# Designing a minibinder for an ABM domain-containing protein

A tryptophan sits among the hydrophobic side chains, arginines and lysine of this binding site on an ABM domain-containing protein from Gammaproteobacteria. The binder is a 90-residue helical miniprotein. All structures and binding changes here come from computation, not experiment.

Target: MVESQISYNIRPNVTEEEYWNTVQTLITTLVKDKKIKEFRAFENLMGDPQIKASVYWNEATHFANFAKSDEWRNLLREMRKVVSDIKIELWGPSRYLPDPVVVED

Starting binder: HILTPAEEAEEQEIQARLRIKAELNAIFYITDLREYRRNTDRGIRAEILAEMVKHYRALRRIARELSRRSGEGTEDEIFRYYIRKAAREV

In silico complex, binder last:
């Protein structure tokens, strides 16, 4: 399983409402397509970057196939209208510590 | 020097991860290049260009490492292979 992350800031001339109205449509479209297992959004409590979204994929090749699609290109185009500082990352299990370390009481 | 089966498996895993990284950086570079050509806004073009430079440099580094590890082509040949592949597929 791999996690794709996109982080960004809302443009200074864009209100939070304008941002959410745009992104809400994009999320709805993405979720309907059945290509993803889970979508999550986060607010950065330390401020910068302001927002992160995470998507879980079975394999890295599934993300690569999505990244080649017109859907991805259109999503990125619409996102650039309302956000800046876009950073895209794909995270897999650690080579050195692939399983979580559970801390007990 | 002859690698053990375990060492050979580890080497192949390292190279497989490098190939995925190369493919992704090439995809994002080509995507950004096409969006750069479409956009007329000077600020957005500057943002896209900065991302293109990041992906270009990353792909160069990966291609160099793949060349060194695999012996299957020069840095330039590997770089061009992934760019051309992405251009066909994007």
């Amino acid at each position: 399983m791999v996690e794709s992350q996109i982080s960004y800031n809302i443009r200074p001339n864009v209100t939070e409402e304008e941002y959410w109205n745009t992104v809400q449509t994009l999320i709805t479209t993405l979720v309907k397509d059945k290509k993803i297992k889970e979508f999550r959004a986060f607010e950065n409590l330390m401020g910068d970057p302001q927002i992160k979204a995470s998507v879980y994929w079975n394999e890295a090749t599934h993300f690569a196939n999505f990244a080649k699609s017109d859907e991805w290109r259109n999503l990125l185009r619409e996102m650039r209208k309302v956000v800046s500082d876009i950073k895209i990352e794909l995270w897999g299990p650690s080579r050195y510590l692939p399983d979580p370390v559970v801390v007990e009481d | 020097h002859i690698l053990t089966p375990a060492e050979e498996a580890e080497e192949q895993e390292i190279q497989a991860r490098l190939r995925i990284k190369a493919e992704l950086n090439a995809i994002f570079y080509i995507t950004d290049l096409r969006e750069y050509r479409r956009n007329t806004d000077r600020g957005i073009r500057a943002e896209i260009l900065a991302e293109m430079v990041k992906h270009y440099r990353a792909l160069r580094r990966i291609a160099r490492e793949l060349s060194r590890r695999s012996g299957e082509g020069t840095e330039d040949e590997i770089f061009r292979y992934y760019i051309r592949k992405a251009a066909r597929e994007v």

Each round makes swaps in the incumbent, the best binder so far.

## Round 1: Arg17 to Val, Phe28 to Ile, Glu35 to Asp

Problem: Is binding predicted to improve with these helix 1 swaps?

Solution: No, it worsens. In the incumbent, Arg17 rests against target Arg95, Phe28 packs against target Phe63, Ala67, Trp72 and Ile88, and Glu35 forms a salt bridge with target Arg77. The variant has no reliable pose. Its shorter side chains may fall short of these partners.

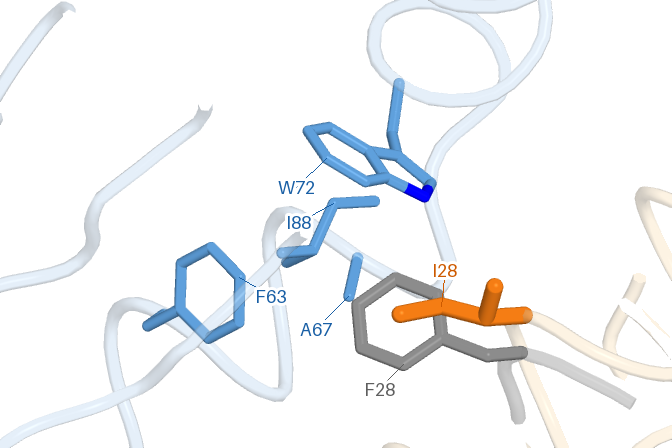
Phe28 to Ile, with the old side chain gray, the new one orange, and target Phe63, Ala67, Trp72 and Ile88 blue. These views use one predicted model apiece and draw its polar contacts as dashes; the text follows the consensus of the predictions, so the two can differ.

## Round 2: Asp76 to Ser

Problem: Before this swap is ordered, is it expected to hurt binding?

Solution: No, it is essentially neutral. Neither side chain at this helix 3 position keeps contact with the target.

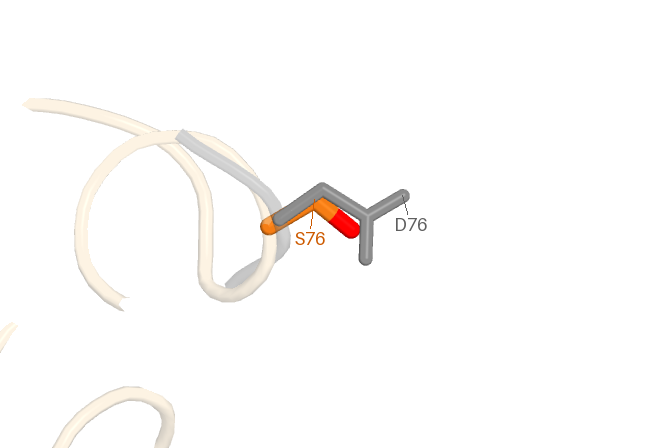
Asp76 to Ser, with no target residue close enough to draw.

## Round 3: Arg17 to Tyr, Arg38 to Asp, Ile48 to Gln

Problem: Indicate whether these swaps raise, lower or preserve predicted binding.

Solution: They lower it sharply. The incumbent's Arg17 and Arg38 lie against target Arg95 and Arg77, while Ile48 in helix 2 leans on target Arg80. Removing like charges sounds helpful, but packing may go with them. The variant's placement is too uncertain to tell.

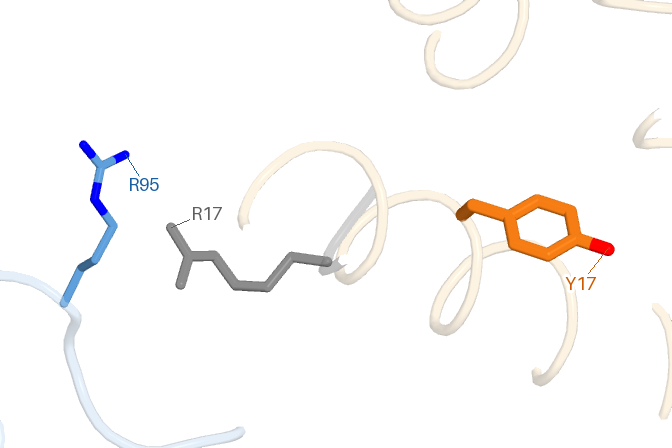
Arg17 to Tyr near target Arg95, with the variant laid onto the earlier pose.

## Round 4: Glu89 to Arg

Problem: In modelled binding, is this variant an improvement or a regression?

Solution: A regression. Glu89 in helix 3 packs against target Lys68 and forms a salt bridge with it. Arginine probably turns that attraction into repulsion, though no dependable pose emerges.

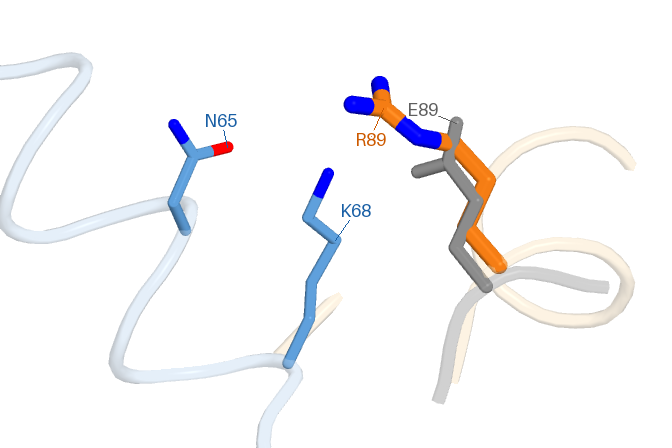
Glu89 to Arg near target Asn65 and Lys68.

## Round 5: Arg17 to Asp, Leu24 to Tyr, Glu35 to Asp

Problem: Does this variant bind better in the prediction?

Solution: No, worse. The swaps alter the binder's contacts with target Arg95 and Arg77, along with Leu24's helix 1 packing against target Phe63 and Ala64. Tyrosine may crowd that spot, but the pose is uncertain and no swap is isolated.

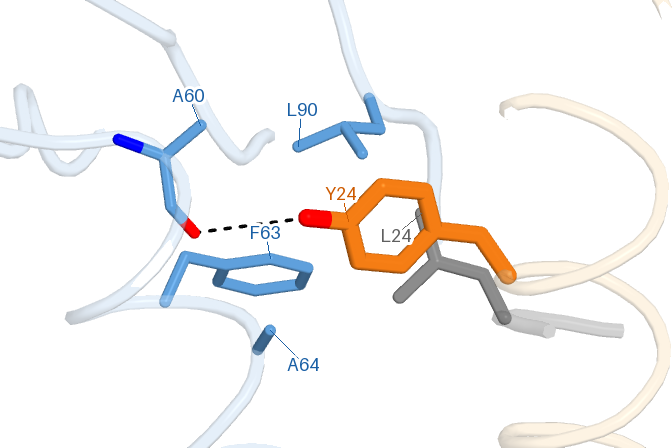
Leu24 to Tyr near target Ala60, Phe63, Ala64 and Leu90.

## Round 6: Ile27 to Met, Glu47 to Asp

Problem: Would these swaps be expected to hurt binding?

Solution: Yes, it suffers badly. Ile27 in helix 1 packs against target Ala67 and Lys68, and Glu47 in helix 2 pairs with target Arg11. The variant cannot be placed confidently. Both swaps preserve chemical class, so shape or reach may matter.

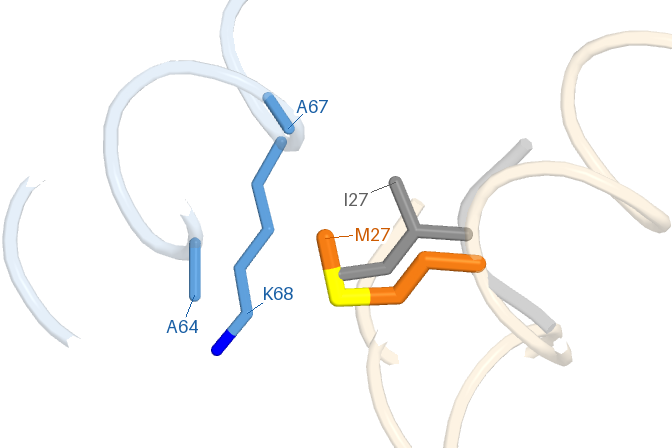
Ile27 to Met near target Ala64, Ala67 and Lys68.

## Round 7: Phe28 to Trp, Ile48 to Gln

Problem: Do these swaps raise, lower or preserve computed binding?

Solution: They lower it greatly, leaving no trustworthy pose. Tryptophan may overfill Phe28's place beside target Phe63 and Trp72, or polar glutamine may pack poorly against target Arg80.

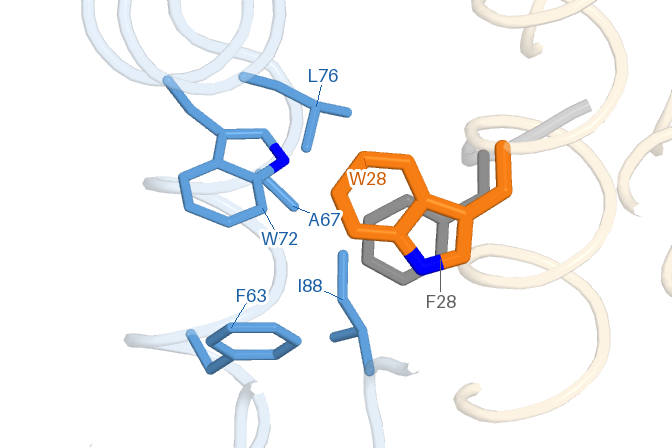
Phe28 to Trp near target Phe63, Ala67, Trp72, Leu76 and Ile88.

## Round 8: Glu51 to Tyr

Problem: For predicted binding, is this an improvement or a regression?

Solution: Neither; it performs on par. Glu51 in helix 2 only grazes target Ile86. Tyrosine packs against target Ile88 and hydrogen-bonds to its backbone, yet these new contacts bring no clear gain, and the swap is dropped.

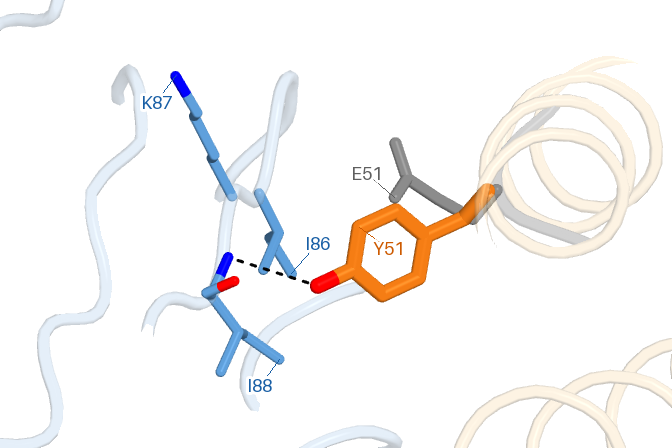
Glu51 to Tyr near target Ile86, Lys87 and Ile88.

## Round 9: His55 to Tyr

Problem: Is the binder predicted to bind better with this swap?

Solution: Yes, better. His55 in helix 2 has no lasting target contact, whereas tyrosine brushes target Ile88. The binder's Glu51 also gains a salt bridge with target Arg80, so the benefit may be indirect. This variant becomes the incumbent.

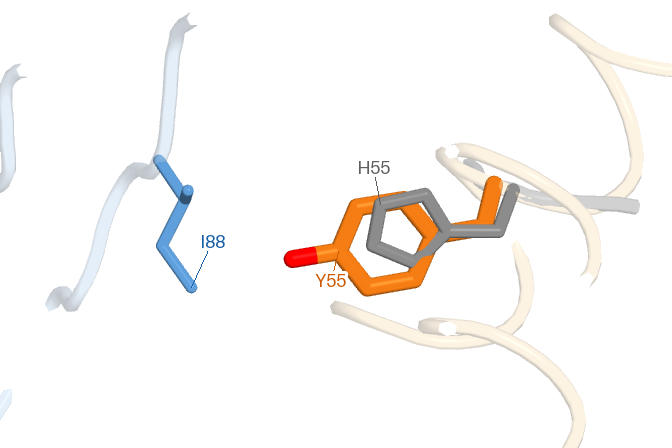
His55 to Tyr near target Ile88.

## Round 10: Arg17 to Tyr, Val90 to Asp

Problem: Before ordering this variant, should we expect binding to suffer?

Solution: Yes, severely. The incumbent's Arg17 sits near target Arg95, and its terminal Val90 packs against target Arg73. Aspartate might seem a good partner for arginine, but no convincing pose remains, and either swap could be responsible.

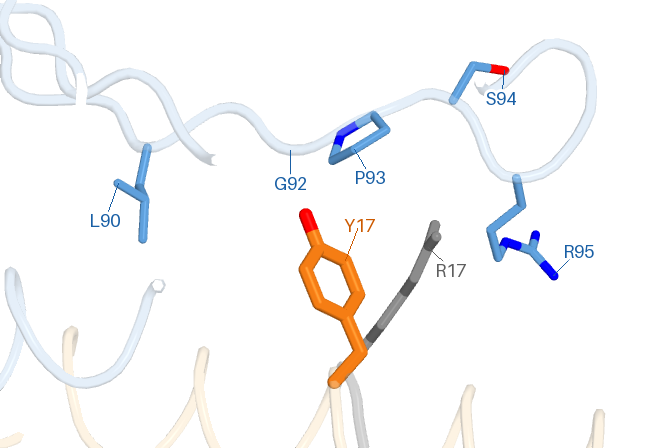
Arg17 to Tyr near target Leu90, Gly92, Pro93, Ser94 and Arg95.

## Round 11: Glu23 to Gln

Problem: Indicate whether this swap raises, lowers or preserves modelled binding.

Solution: It preserves it. In this incumbent, Glu23 in helix 1 only skims target Lys68; glutamine lightly touches target Ala64 and Lys68. The binder's Lys85 also loses its like-charge proximity to that lysine. Position 23's charge seems dispensable, but the incumbent stays.

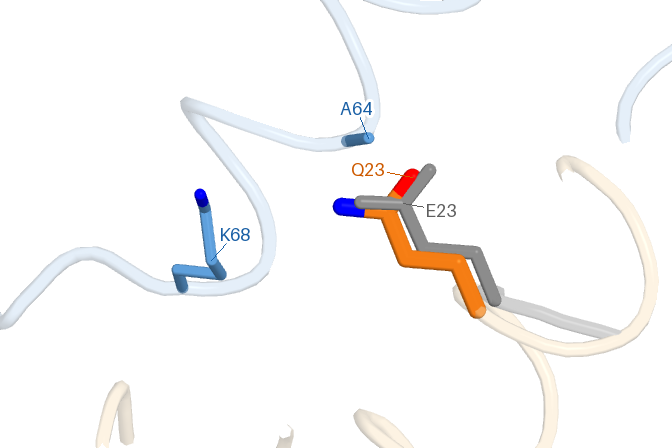
Glu23 to Gln near target Ala64 and Lys68.

## Round 12: Glu89 to Leu

Problem: Does predicted binding improve or regress against the incumbent?

Solution: It regresses. Leucine still packs against target Lys68 but loses the salt bridge, and the easing of Lys85's like-charge contact does not compensate. Together with round 4, this suggests that the negative charge matters.

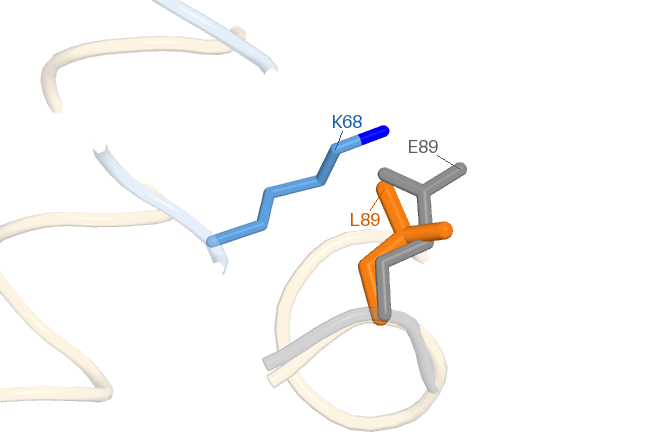
Glu89 to Leu beside target Lys68.

## Round 13: Phe28 to Tyr, Glu35 to Pro, Glu89 to Ala

Problem: Is binding expected to be better with these swaps?

Solution: No, far worse. The acids that pair with target Arg77 and Lys68 disappear, proline may disrupt helix 1, and a hydroxyl is added to the ring that packs near target Phe63. With no credible pose, these effects cannot be separated.

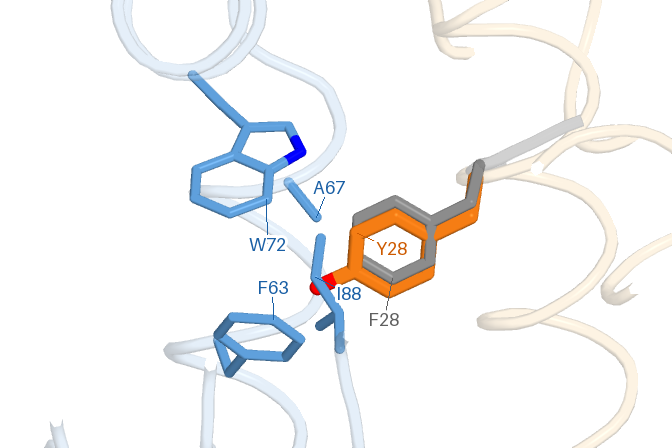
Phe28 to Tyr near target Phe63, Ala67, Trp72 and Ile88.

## Round 14: Ala9 to Gly, Lys21 to Arg

Problem: Before these swaps go on an order sheet, do they hurt predicted binding?

Solution: No, they actually help. Neither helix 1 position holds a target contact before or after, so contacts do not explain the gain. Both swaps carry forward.

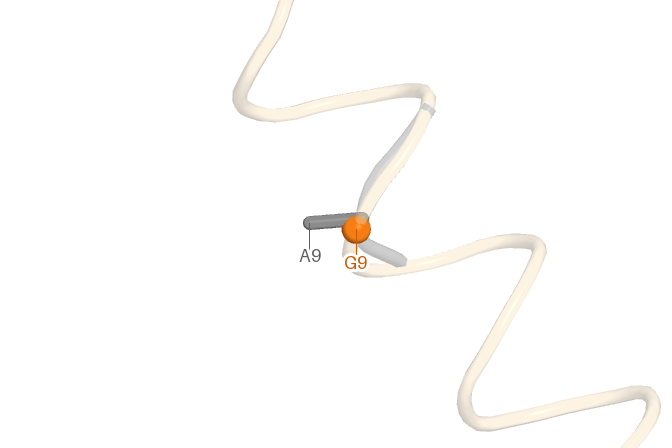
Ala9 to Gly, with no target residue within drawing range.

## Round 15: Glu10 to Leu, Asn25 to Tyr, Ile48 to Leu

Problem: Do these swaps raise, lower or preserve expected binding?

Solution: They raise it. In helix 1, Leu10 gives up Glu10's salt bridge with target Arg95, position 25 remains without steady target contact, and Phe28 loses its packing against target Ala67. Leu48, like isoleucine, packs against target Arg80, plausibly suiting its hydrocarbon stem. The contacts reveal no clear cause, and all three swaps join the incumbent.

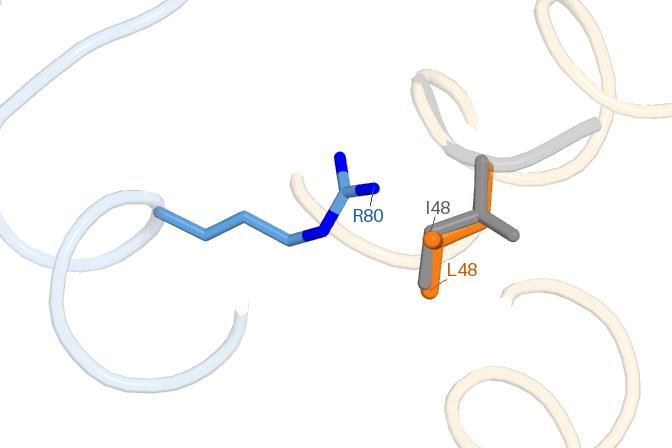
Ile48 to Leu beside target Arg80.

## Round 16: Thr4 to Gly, Ala16 to Ser

Problem: In computed binding, is this variant an improvement or a regression?

Solution: Neither; it matches the incumbent and is not kept. Position 4, in a loop, and position 16, in helix 1, make no persistent target contact in either design.

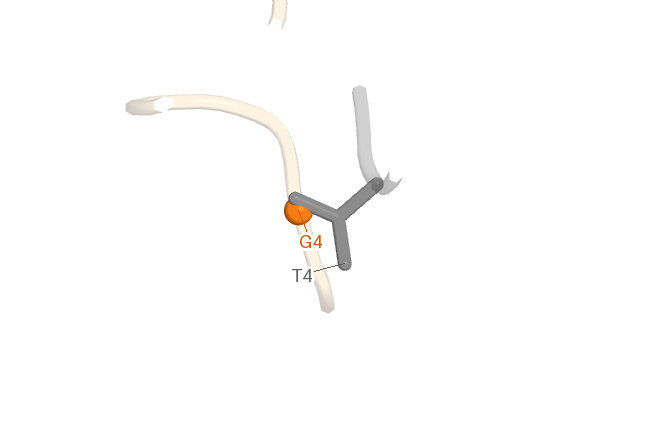
Thr4 to Gly, with the old binder laid onto the new pose and no target residue near enough to draw.

## Round 17: Arg17 to Gln, Ile44 to Asp

Problem: Does the prediction show better binding with these swaps?

Solution: No, worse. Gln17 loses Arg17's packing against target Arg95. In helix 2, Ile44 lightly touches target Arg11 and Arg80, whereas aspartate forms a salt bridge with Arg11. Lost packing may outweigh the more favorable charges, though neither swap is isolated.

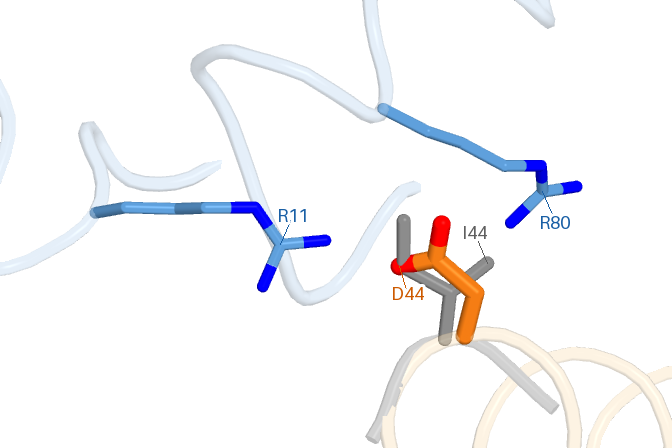
Ile44 to Asp near target Arg11 and Arg80.

## The resulting design

The round 15 variant is the overall best, carrying Gly9, Leu10, Arg21, Tyr25, Leu48 and Tyr55. It has a confidently modelled interface and is predicted to bind far better than the start.

Final binder: HILTPAEEGLEQEIQARLRIRAELYAIFYITDLREYRRNTDRGIRAELLAEMVKYYRALRRIARELSRRSGEGTEDEIFRYYIRKAAREV

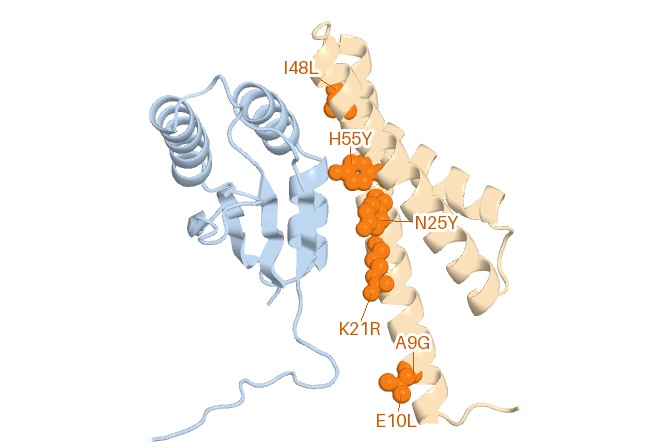
The final complex, with the target pale blue, the binder pale orange and changed side chains as orange spheres.

## What this target wants

The predictions favor a hydrophobic face on helix 1: Ile20 against target Ala60, Leu24 against target Phe63 and Ala64, Ile27 against target Ala67 and Lys68, and Phe28 against target Phe63 and Ile88. Variants reshaping positions 24, 27 or 28 all fare worse, though always with other swaps present.

Around this face, they favor acids: the binder's Glu89 for target Lys68, Glu35 for target Arg77, Asp32 and Glu51 for target Arg80, and Glu47 for target Arg11. Glu89 has the clearest support, since replacing it alone weakens predicted binding. Helix 2 does well with tyrosine at 55 and an aliphatic side chain at 48.

The predictions discourage removing Glu89's charge and, more tentatively, shortening Glu35 or Glu47 or putting glutamine at 48. They also caution against judging by charge alone: the binder's Arg17 and Arg38 pack against target arginines, and every variant replacing either fares worse, albeit alongside other swaps.